Design review of a minibinder against an integrase SAM-like N-terminal domain-containing protein

The target is an integrase SAM-like N-terminal domain-containing protein from Bacteria candidate phyla.

Target sequence: MSGIMAKLMMQFKQELLLRGYSEKKVERYCIYLGLFFLWCHGSMEMFNQQMFREFLANMKNKGRSLYKIRQYRQIFRFFCLYVLRK

Starting binder sequence: MDLLELLNRYAAASPRERRRVERAIERAIARYEAVGFSERLLRRAVRAILRSRGVDAPFLPGEAESDDPEEVRLFEDFLEVLGPYARARAAA

Computed backbone of the complex, before any changes:
């Protein structure tokens, strides 16, 4: 994991805590984001919408529920909006 | 060097190199843990991936499997992310 991605994950955790998410939810959401970061090889150059669509397609093809897919999508959107400020 | 590349190195490492690579793997896992990633699930998945390649990783103590359905599903997600990438990188 690059130093930039590690900093962004720490910011993501702090944003969740500031918004009052429970410790259990914060831990779970950090896991979801971290799994996508692993998928991206820990590189911001690989971090983009197309890579995220491929990540979700893989999870869906392996039998993940539509509920789980929606959760990953919500986490990605939250990260982009509130941490990356896009 | 990211975690998956370190796993490939460990699987191929000589006995002389293994201790150095073990420390690098532990540091890589600690970086994910420091930002709120589950150390327990990640360590379990790393050990499982190495075992699938015939490598026992005693420096990563085994975690008991959970009967919690949510943890089982999360562990499956870890394997799906780590497994295909590890095989692709090993082939390269």
């Amino acid at each position: 994991m690059s130093g930039i991605m590690a900093k962004l994950m720490m910011q993501f955790k702090q944003e969740l805590l500031l918004r009052g998410y429970s410790e259990k939810k914060v831990e779970r959401y950090c896991i979801y984001l971290g799994l996508f970061f692993l998928w991206c090889h820990g590189s911001m150059e690989m971090f983009n919408q197309q890579m995220f669509r491929e990540f979700l397609a893989n999870m869906k093809n392996k039998g993940r529920s539509l509920y789980k897919i929606r959760q990953y999508r919500q986490i990605f959107r939250f990260f982009c909006l509130y941490v990356l400020r896009k | 060097m990211d975690l998956l590349e370190l796993l490939n190195r460990y699987a191929a490492a000589s006995p002389r190199e293994r201790r150095r690579v073990e420390r690098a793997i532990e540091r890589a896992i600690a970086r994910y843990e420091a930002v709120g990633f589950s150390e327990r699930l990640l360590r379990r998945a790393v050990r499982a991936i190495l075992r699938s390649r015939g490598v026992d990783a005693p420096f990563l103590p085994g975690e008991a499997e959970s009967d919690d359905p949510e943890e089982v599903r999360l562990f499956e997600d870890f394997l799906e992310v780590l497994g295909p990438y590890a095989r692709a990188r090993a082939a390269a």

Every structure here is a computed model, and every statement about binding is a prediction drawn from such models, not a measurement.

If Phe37→Trp/Leu82→Asp is tested, it is predicted to come out far behind the starting design, which serves as the baseline. Binder Phe37 lies in a loop and rests against target Ile31, Gly34, Leu35 and Leu38, while Leu82, in binder helix 4, has no consistent target contact. The variant cannot be placed reliably on the target. The larger indole may not fit that surface, or the aspartate may unsettle the helix.

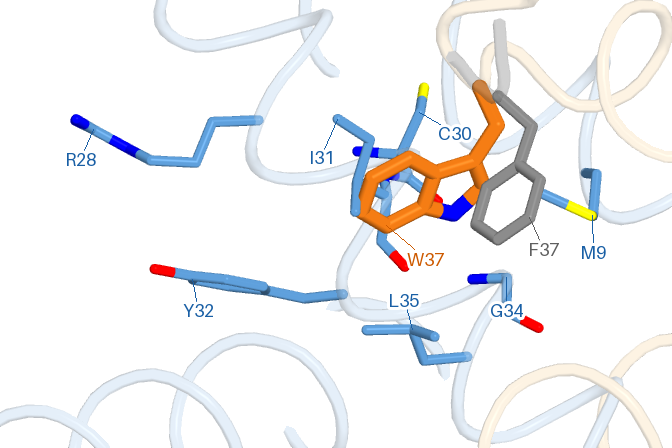
Phe37→Trp overlaid on the baseline pose near target Ile31, Gly34 and Leu35, with the old side chain gray, the new one orange and target residues blue. Only one of the repeated predictions is pictured each time, with dashes for its possible hydrogen bonds; the text follows the consensus of the predictions, so the two can differ.

The predicted consequence of Tyr32→Lys/Phe78→Trp is greatly weakened binding. Binder Tyr32, in helix 2, touches target Met1 and Leu38, and binder Phe78, in helix 4, meets target Ile31 and Leu35. No dependable complex emerges once both are replaced. A charge beside nonpolar residues and a bulkier ring are each plausible causes, and this trial cannot separate them.

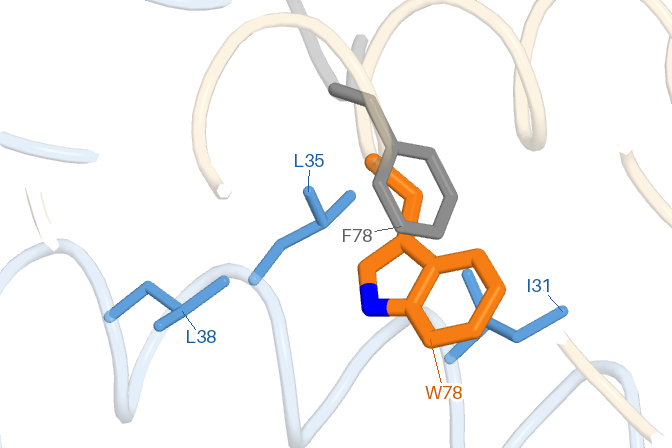
Phe78→Trp with target Ile31, Leu35 and Leu38.

Variant Glu70→Pro behaves in the model as a severely compromised binder. Glu70, in binder helix 4, forms a salt bridge with target Arg28, and the proline variant has no credible docking position. Proline removes the charge and also restricts the backbone, so the cost could come from the lost pairing, a distorted helix or both.

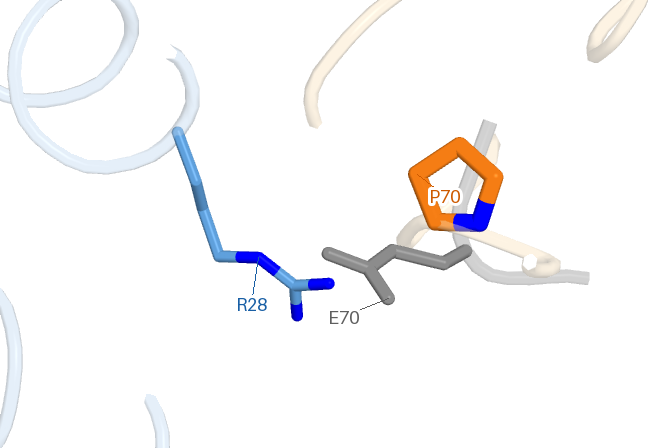
Glu70→Pro with target Arg28.

Computed against the baseline, Val81→Ala is strongly negative for binding. Val81, in binder helix 4, nestles among target Leu35, Leu38, Trp39 and Phe55. With alanine, the model finds no trustworthy arrangement of the two proteins. The likely reading is that this particular pose relies on the nonpolar contact that valine supplies.

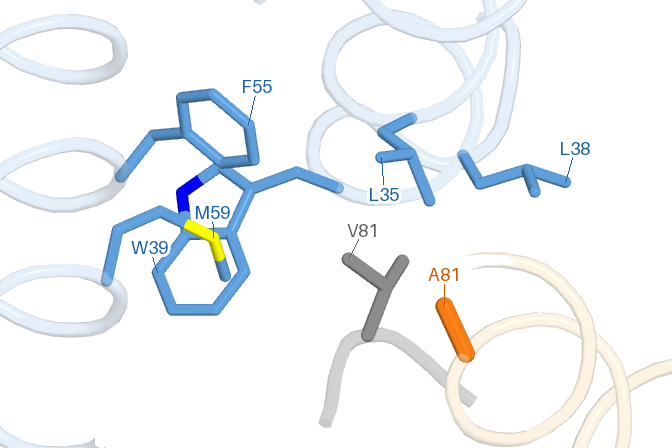
Val81→Ala with target Leu35, Leu38, Trp39, Phe55 and Met59.

Adding Val35→Ile/Arg73→Glu/Val81→Gln to the binder should make predicted binding tighter, and this variant becomes the baseline. In helix 4, binder Arg73 only grazes target Lys68, whereas Glu73 forms salt bridges with target Arg64 and Lys68, a sensible charge match. Binder Gln81 keeps contact with target Leu35 and Leu38 but leaves Trp39 and Phe55. In helix 2, binder Val35 lies against target Met1, Ala6, Met9 and Met10, while Ile35 instead makes a backbone-to-backbone hydrogen bond with Met1.

The pose also shifts. Binder Arg40 and Leu41 reach target Glu27 and binder Phe37 reaches Met1, while binder Asp2 loses its hydrogen bond to Met1 and binder Tyr32 loses its contacts. The charge reversal is an attractive explanation, but the gain belongs to the mutations as a set.

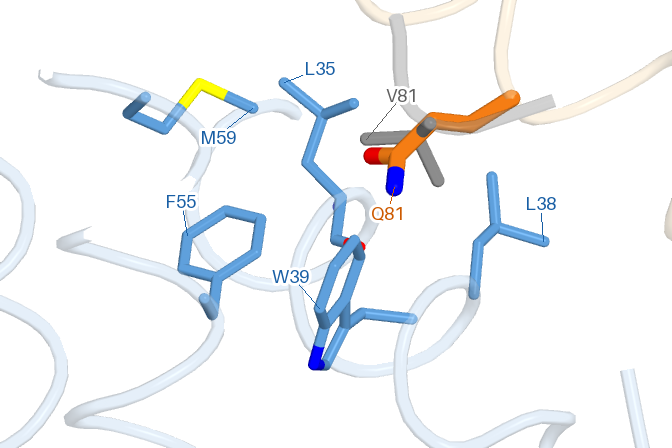
Val81→Gln with target Leu35, Leu38, Trp39, Phe55 and Met59.

In this model, Arg44→Phe/Phe78→Trp/Glu80→Leu appears to leave the binder far worse at binding the target. Binder Arg44, in helix 3, pairs with target Glu27, binder Glu80 pairs with target Lys62, and binder Phe78 covers target Ile31, Leu35 and Leu38. The variant gives up those salt bridges, enlarges the ring and has no convincing bound position. Trp78 has again appeared in a large loss, though never alone.

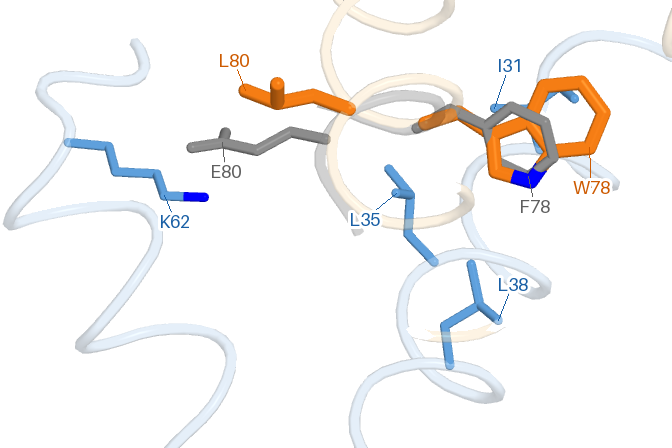
Phe78→Trp/Glu80→Leu with target Ile31, Leu35, Leu38 and Lys62.

If Leu74→His/Tyr85→Asp is tested, it is expected to fall far behind the baseline. Both positions lie in binder helix 4. Leu74 sits against target Ile31 and Tyr32, while Tyr85 touches target Met1, Leu38 and His41 and hydrogen bonds to the Met1 backbone. The variant's placement is uncertain, perhaps because both replacements bring more polar groups to largely nonpolar contacts.

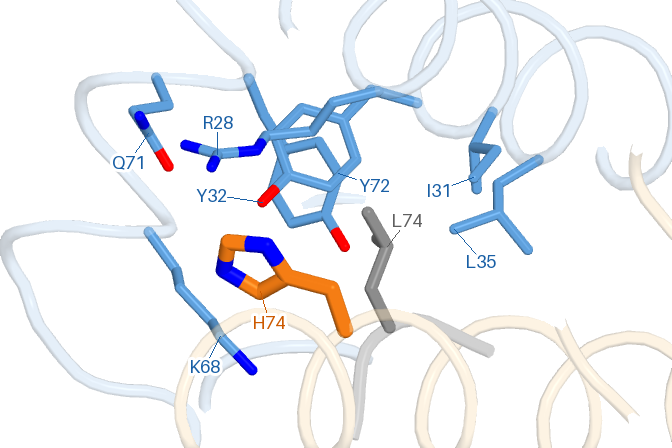
Leu74→His with target residues including Arg28, Ile31, Tyr32 and Leu35.

The modelled consequence of Phe37→Asp/Leu82→Gln is sharply weakened binding. In the current pose, binder Phe37 contacts target Met1 and Leu38, and binder Leu82 also reaches Leu38. The variant does not dock reliably, plausibly because a carboxylate and an amide are poor covers for that leucine. The same two positions changed together in the first trial, so their separate roles remain unresolved.

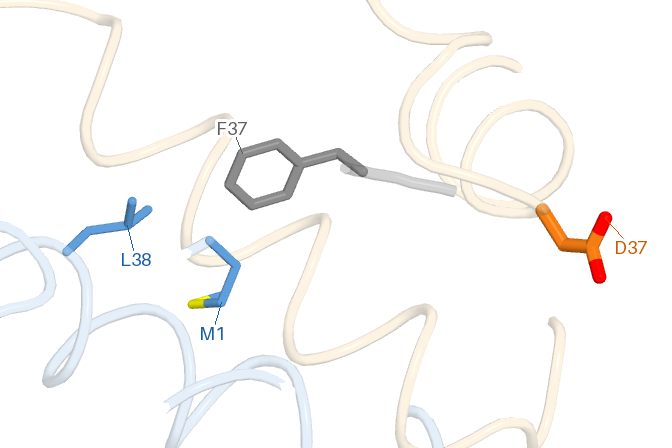
Phe37→Asp overlaid on the baseline pose with target Met1 and Leu38.

Variant Glu71→Leu/Glu80→Asp/Gln81→His behaves as a compromised binder in the prediction, though it still docks. Binder Glu71 forms a salt bridge with target Arg28, which Leu71 only brushes. Binder Asp80 retains the bridge to target Lys62, and His81 retains contact with target Leu35 and Leu38. Elsewhere, binder Ile35 loses its hydrogen bond to target Met1, and the bridges from binder Arg40 to target Glu27 and binder Glu70 to target Lys68 disappear. Reduced charge pairing may account for the decline.

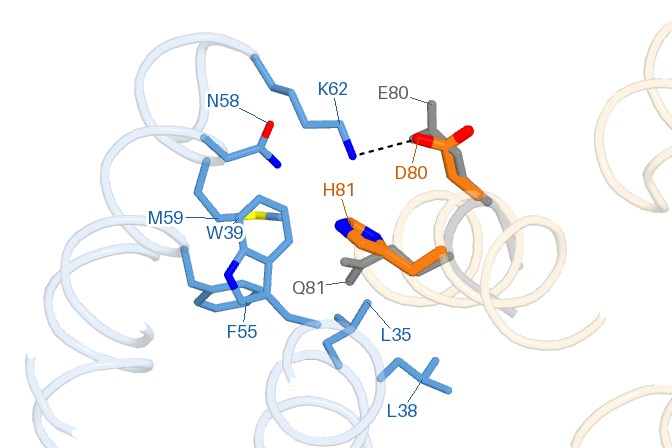
Glu80→Asp/Gln81→His with target residues including Leu35, Leu38 and Lys62.

Computed against the baseline, Glu73→Tyr/Gln81→Ser is positive for binding, and both mutations are carried forward. Binder Tyr73 gives up the salt bridges to target Arg64 and Lys68 but still lies against Arg64, a reasonable partner for an aromatic ring. Binder Ser81 touches only target Leu38. The pose moves again, bringing binder Tyr32 and Ile35 onto Leu38 and Ile35 onto target Met5. Binder Ile35 loses its hydrogen bond to target Met1, Phe37 leaves Met1, and Leu41 leaves target Glu27.

The local contacts do not explain the gain, which may come from the new seating. Since serine is accepted here, the earlier loss with Ala81 cannot mean that this position always needs bulk.

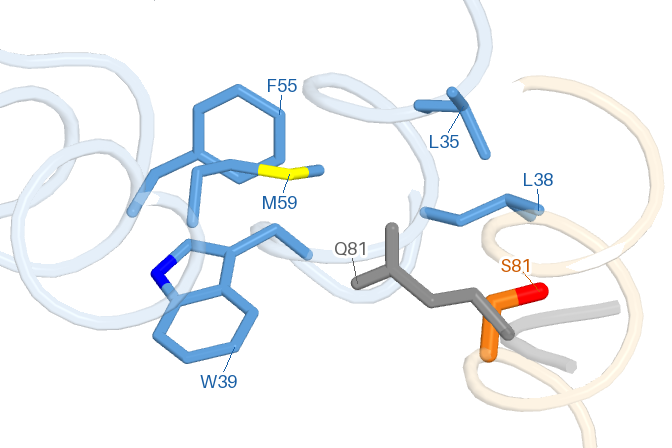
Gln81→Ser with target Leu35, Leu38, Trp39, Phe55 and Met59.

Adding Ala34→Ile/Gly36→Met should make predicted binding much weaker. Binder Ala34, in helix 2, has only glancing contact with target Ala6 and Met9, and Gly36, in the following loop, skims target Met9, Glu27, Cys30 and Ile31. The variant has no well-defined position on the target. There may be too little room for larger side chains, or the loop may need the backbone freedom of glycine.

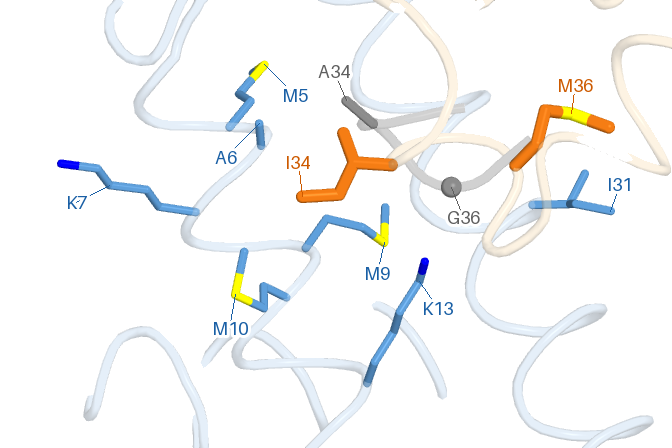
Ala34→Ile/Gly36→Met overlaid on the baseline pose near target Ala6, Met9 and Ile31.

In this model, Tyr73→Gln/Phe78→Arg/Ser81→Lys appears to leave the binder much less able to bind. Binder Tyr73 rests on target Arg64, and binder Phe78 and Ser81 both meet target Leu38. No reliable complex results. The new positive charges would face a nonpolar patch near a basic part of the target, a likely mismatch, although losing the ring at 73 may contribute.

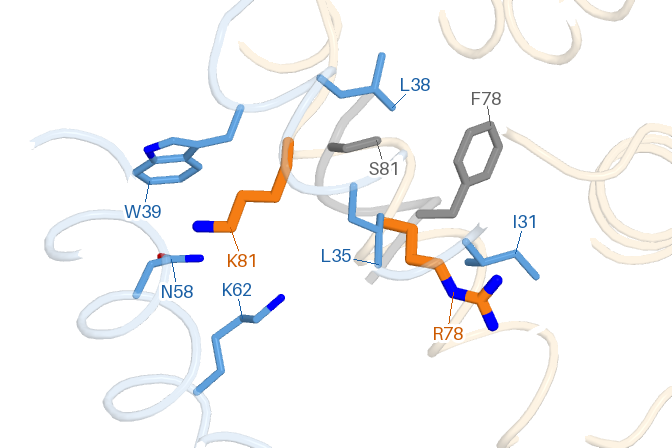
Phe78→Arg/Ser81→Lys overlaid on the baseline pose near target Leu35, Leu38 and Lys62.

If Asp77→Glu is tested, it is predicted to come out ahead of the baseline, and it is carried forward. In binder helix 4, both acids touch target Leu35 and Met59 and form salt bridges with target Lys62 and Arg64. The differences lie elsewhere. Binder Tyr73 gains contact with target Lys68 and a hydrogen bond to target Tyr72, and binder Ile35 reaches target Phe37. Binder Glu76 loses its bridge to Arg64, while binder Glu70 and Glu80 lie less closely against Lys68 and Lys62, respectively.

This gain can be assigned to a single mutation. The extra methylene may let the helix settle better while keeping its charge partners, and glutamate generally suits a helix better than aspartate does.

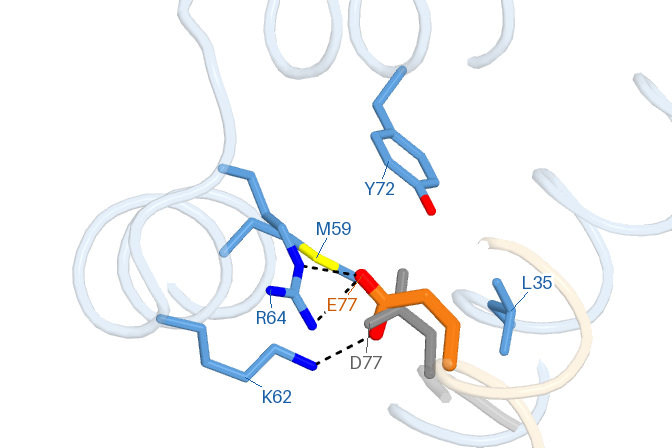
Asp77→Glu with target Leu35, Met59, Lys62, Arg64 and Tyr72.

The predicted consequence of Tyr73→Phe/Leu74→His is greatly weakened binding. Binder Tyr73 lies along target Arg64 and Lys68 and hydrogen bonds to target Tyr72, while binder Leu74 contacts target Arg28, Ile31 and Tyr32. The variant cannot be positioned with any certainty. Phenylalanine lacks the hydroxyl, and His74 has already featured in a large loss, so either could be responsible.

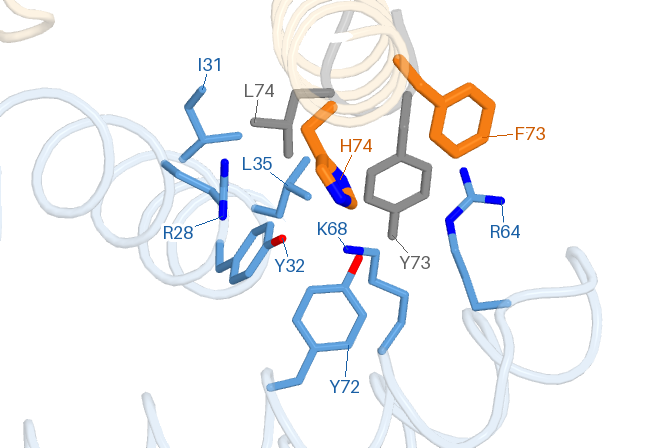
Tyr73→Phe/Leu74→His with target residues including Ile31, Tyr32, Arg64, Lys68 and Tyr72.

Variant Asp68→Glu/Tyr73→Phe/Glu77→Asp behaves in the model as a badly compromised binder, with no dependable docking. Binder Asp68, in the loop before helix 4, forms salt bridges with target Lys24 and Arg28. The variant lengthens that acid, removes the hydroxyl at 73 and shortens the acid facing target Lys62 and Arg64. Asp77 docked in earlier baselines, so the reversion alone probably does not explain so large a loss.

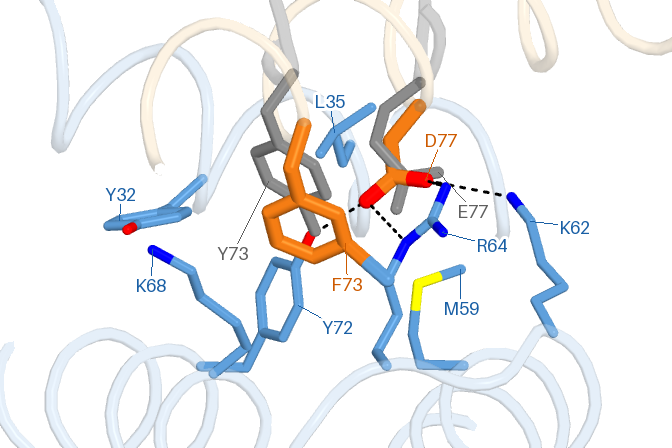
Tyr73→Phe/Glu77→Asp with target residues including Lys62, Arg64, Lys68 and Tyr72.

Computed against the baseline, Asp68→Glu/Glu71→Gln/Tyr85→Phe is heavily negative for binding, and no credible complex forms. By now binder Glu71 only brushes target Lys24, and binder Tyr85 has no lasting target contact. Suspicion therefore falls on Asp68, whose short side chain may suit the loop and its bridges to target Lys24 and Arg28. That remains an inference, because Glu68 is never tried alone.

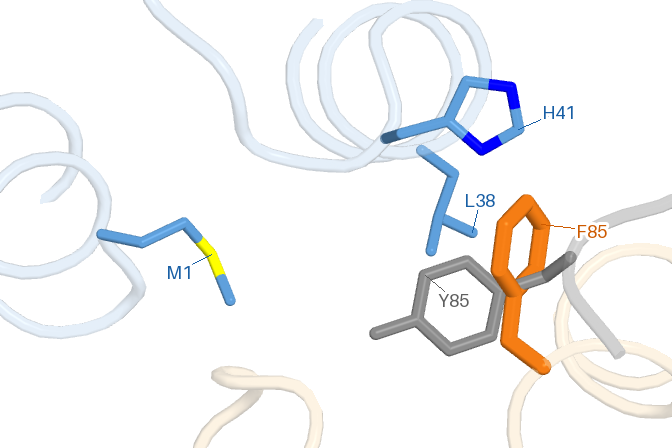
Tyr85→Phe with target Met1, Leu38 and His41.

The best design overall is the baseline set by Asp77→Glu. It differs from the start by Val35→Ile/Arg73→Tyr/Asp77→Glu/Val81→Ser, is predicted to bind far better, and has a confidently modelled interface.

Final binder sequence: MDLLELLNRYAAASPRERRRVERAIERAIARYEAIGFSERLLRRAVRAILRSRGVDAPFLPGEAESDDPEEVYLFEEFLESLGPYARARAAA

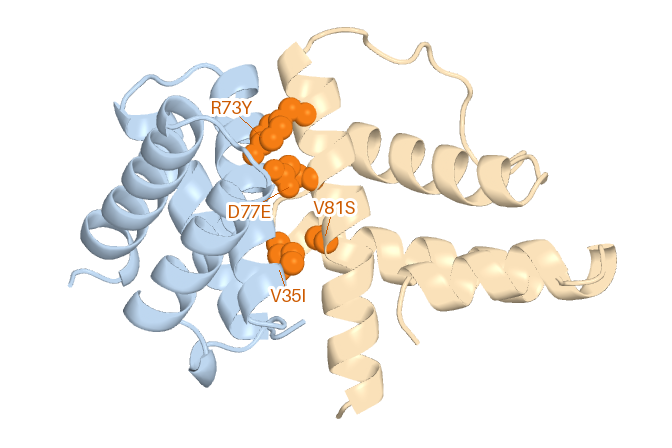
The whole final complex, with the target pale blue, the binder pale orange and side chains that differ from the start as orange spheres.

The predictions favor a binder that covers the target's nonpolar strip of Ile31, Gly34, Leu35 and Leu38 with hydrophobic side chains. Binder Phe37, Leu74 and Phe78 do this, supported by Tyr32 and Leu41, while Ile35 extends the coverage to target Met1, Met5 and Phe37. Binder position 81 depends on context, with serine serving in the final pose.

Around that strip, the models favor complementary charges. Binder Asp68 meets target Lys24 and Arg28, Glu70 meets Lys68, and Glu77 and Glu80 meet Lys62 and Arg64, while binder Arg40 answers target Glu27. The clearest single preference is glutamate over aspartate at 77. At binder position 73, they favor a tyrosine that lies along target Arg64 and Lys68 and hydrogen bonds to Tyr72.

The predictions argue against proline at binder position 70 and, in the starting pose, alanine at 81. With less certainty, since these mutations come only in combinations, they also discourage tryptophan or charge at 37 and 78, histidine at 74, added bulk at 34 and 36, phenylalanine at 73, a longer acid at 68, and nonpolar replacements for salt-bridging residues.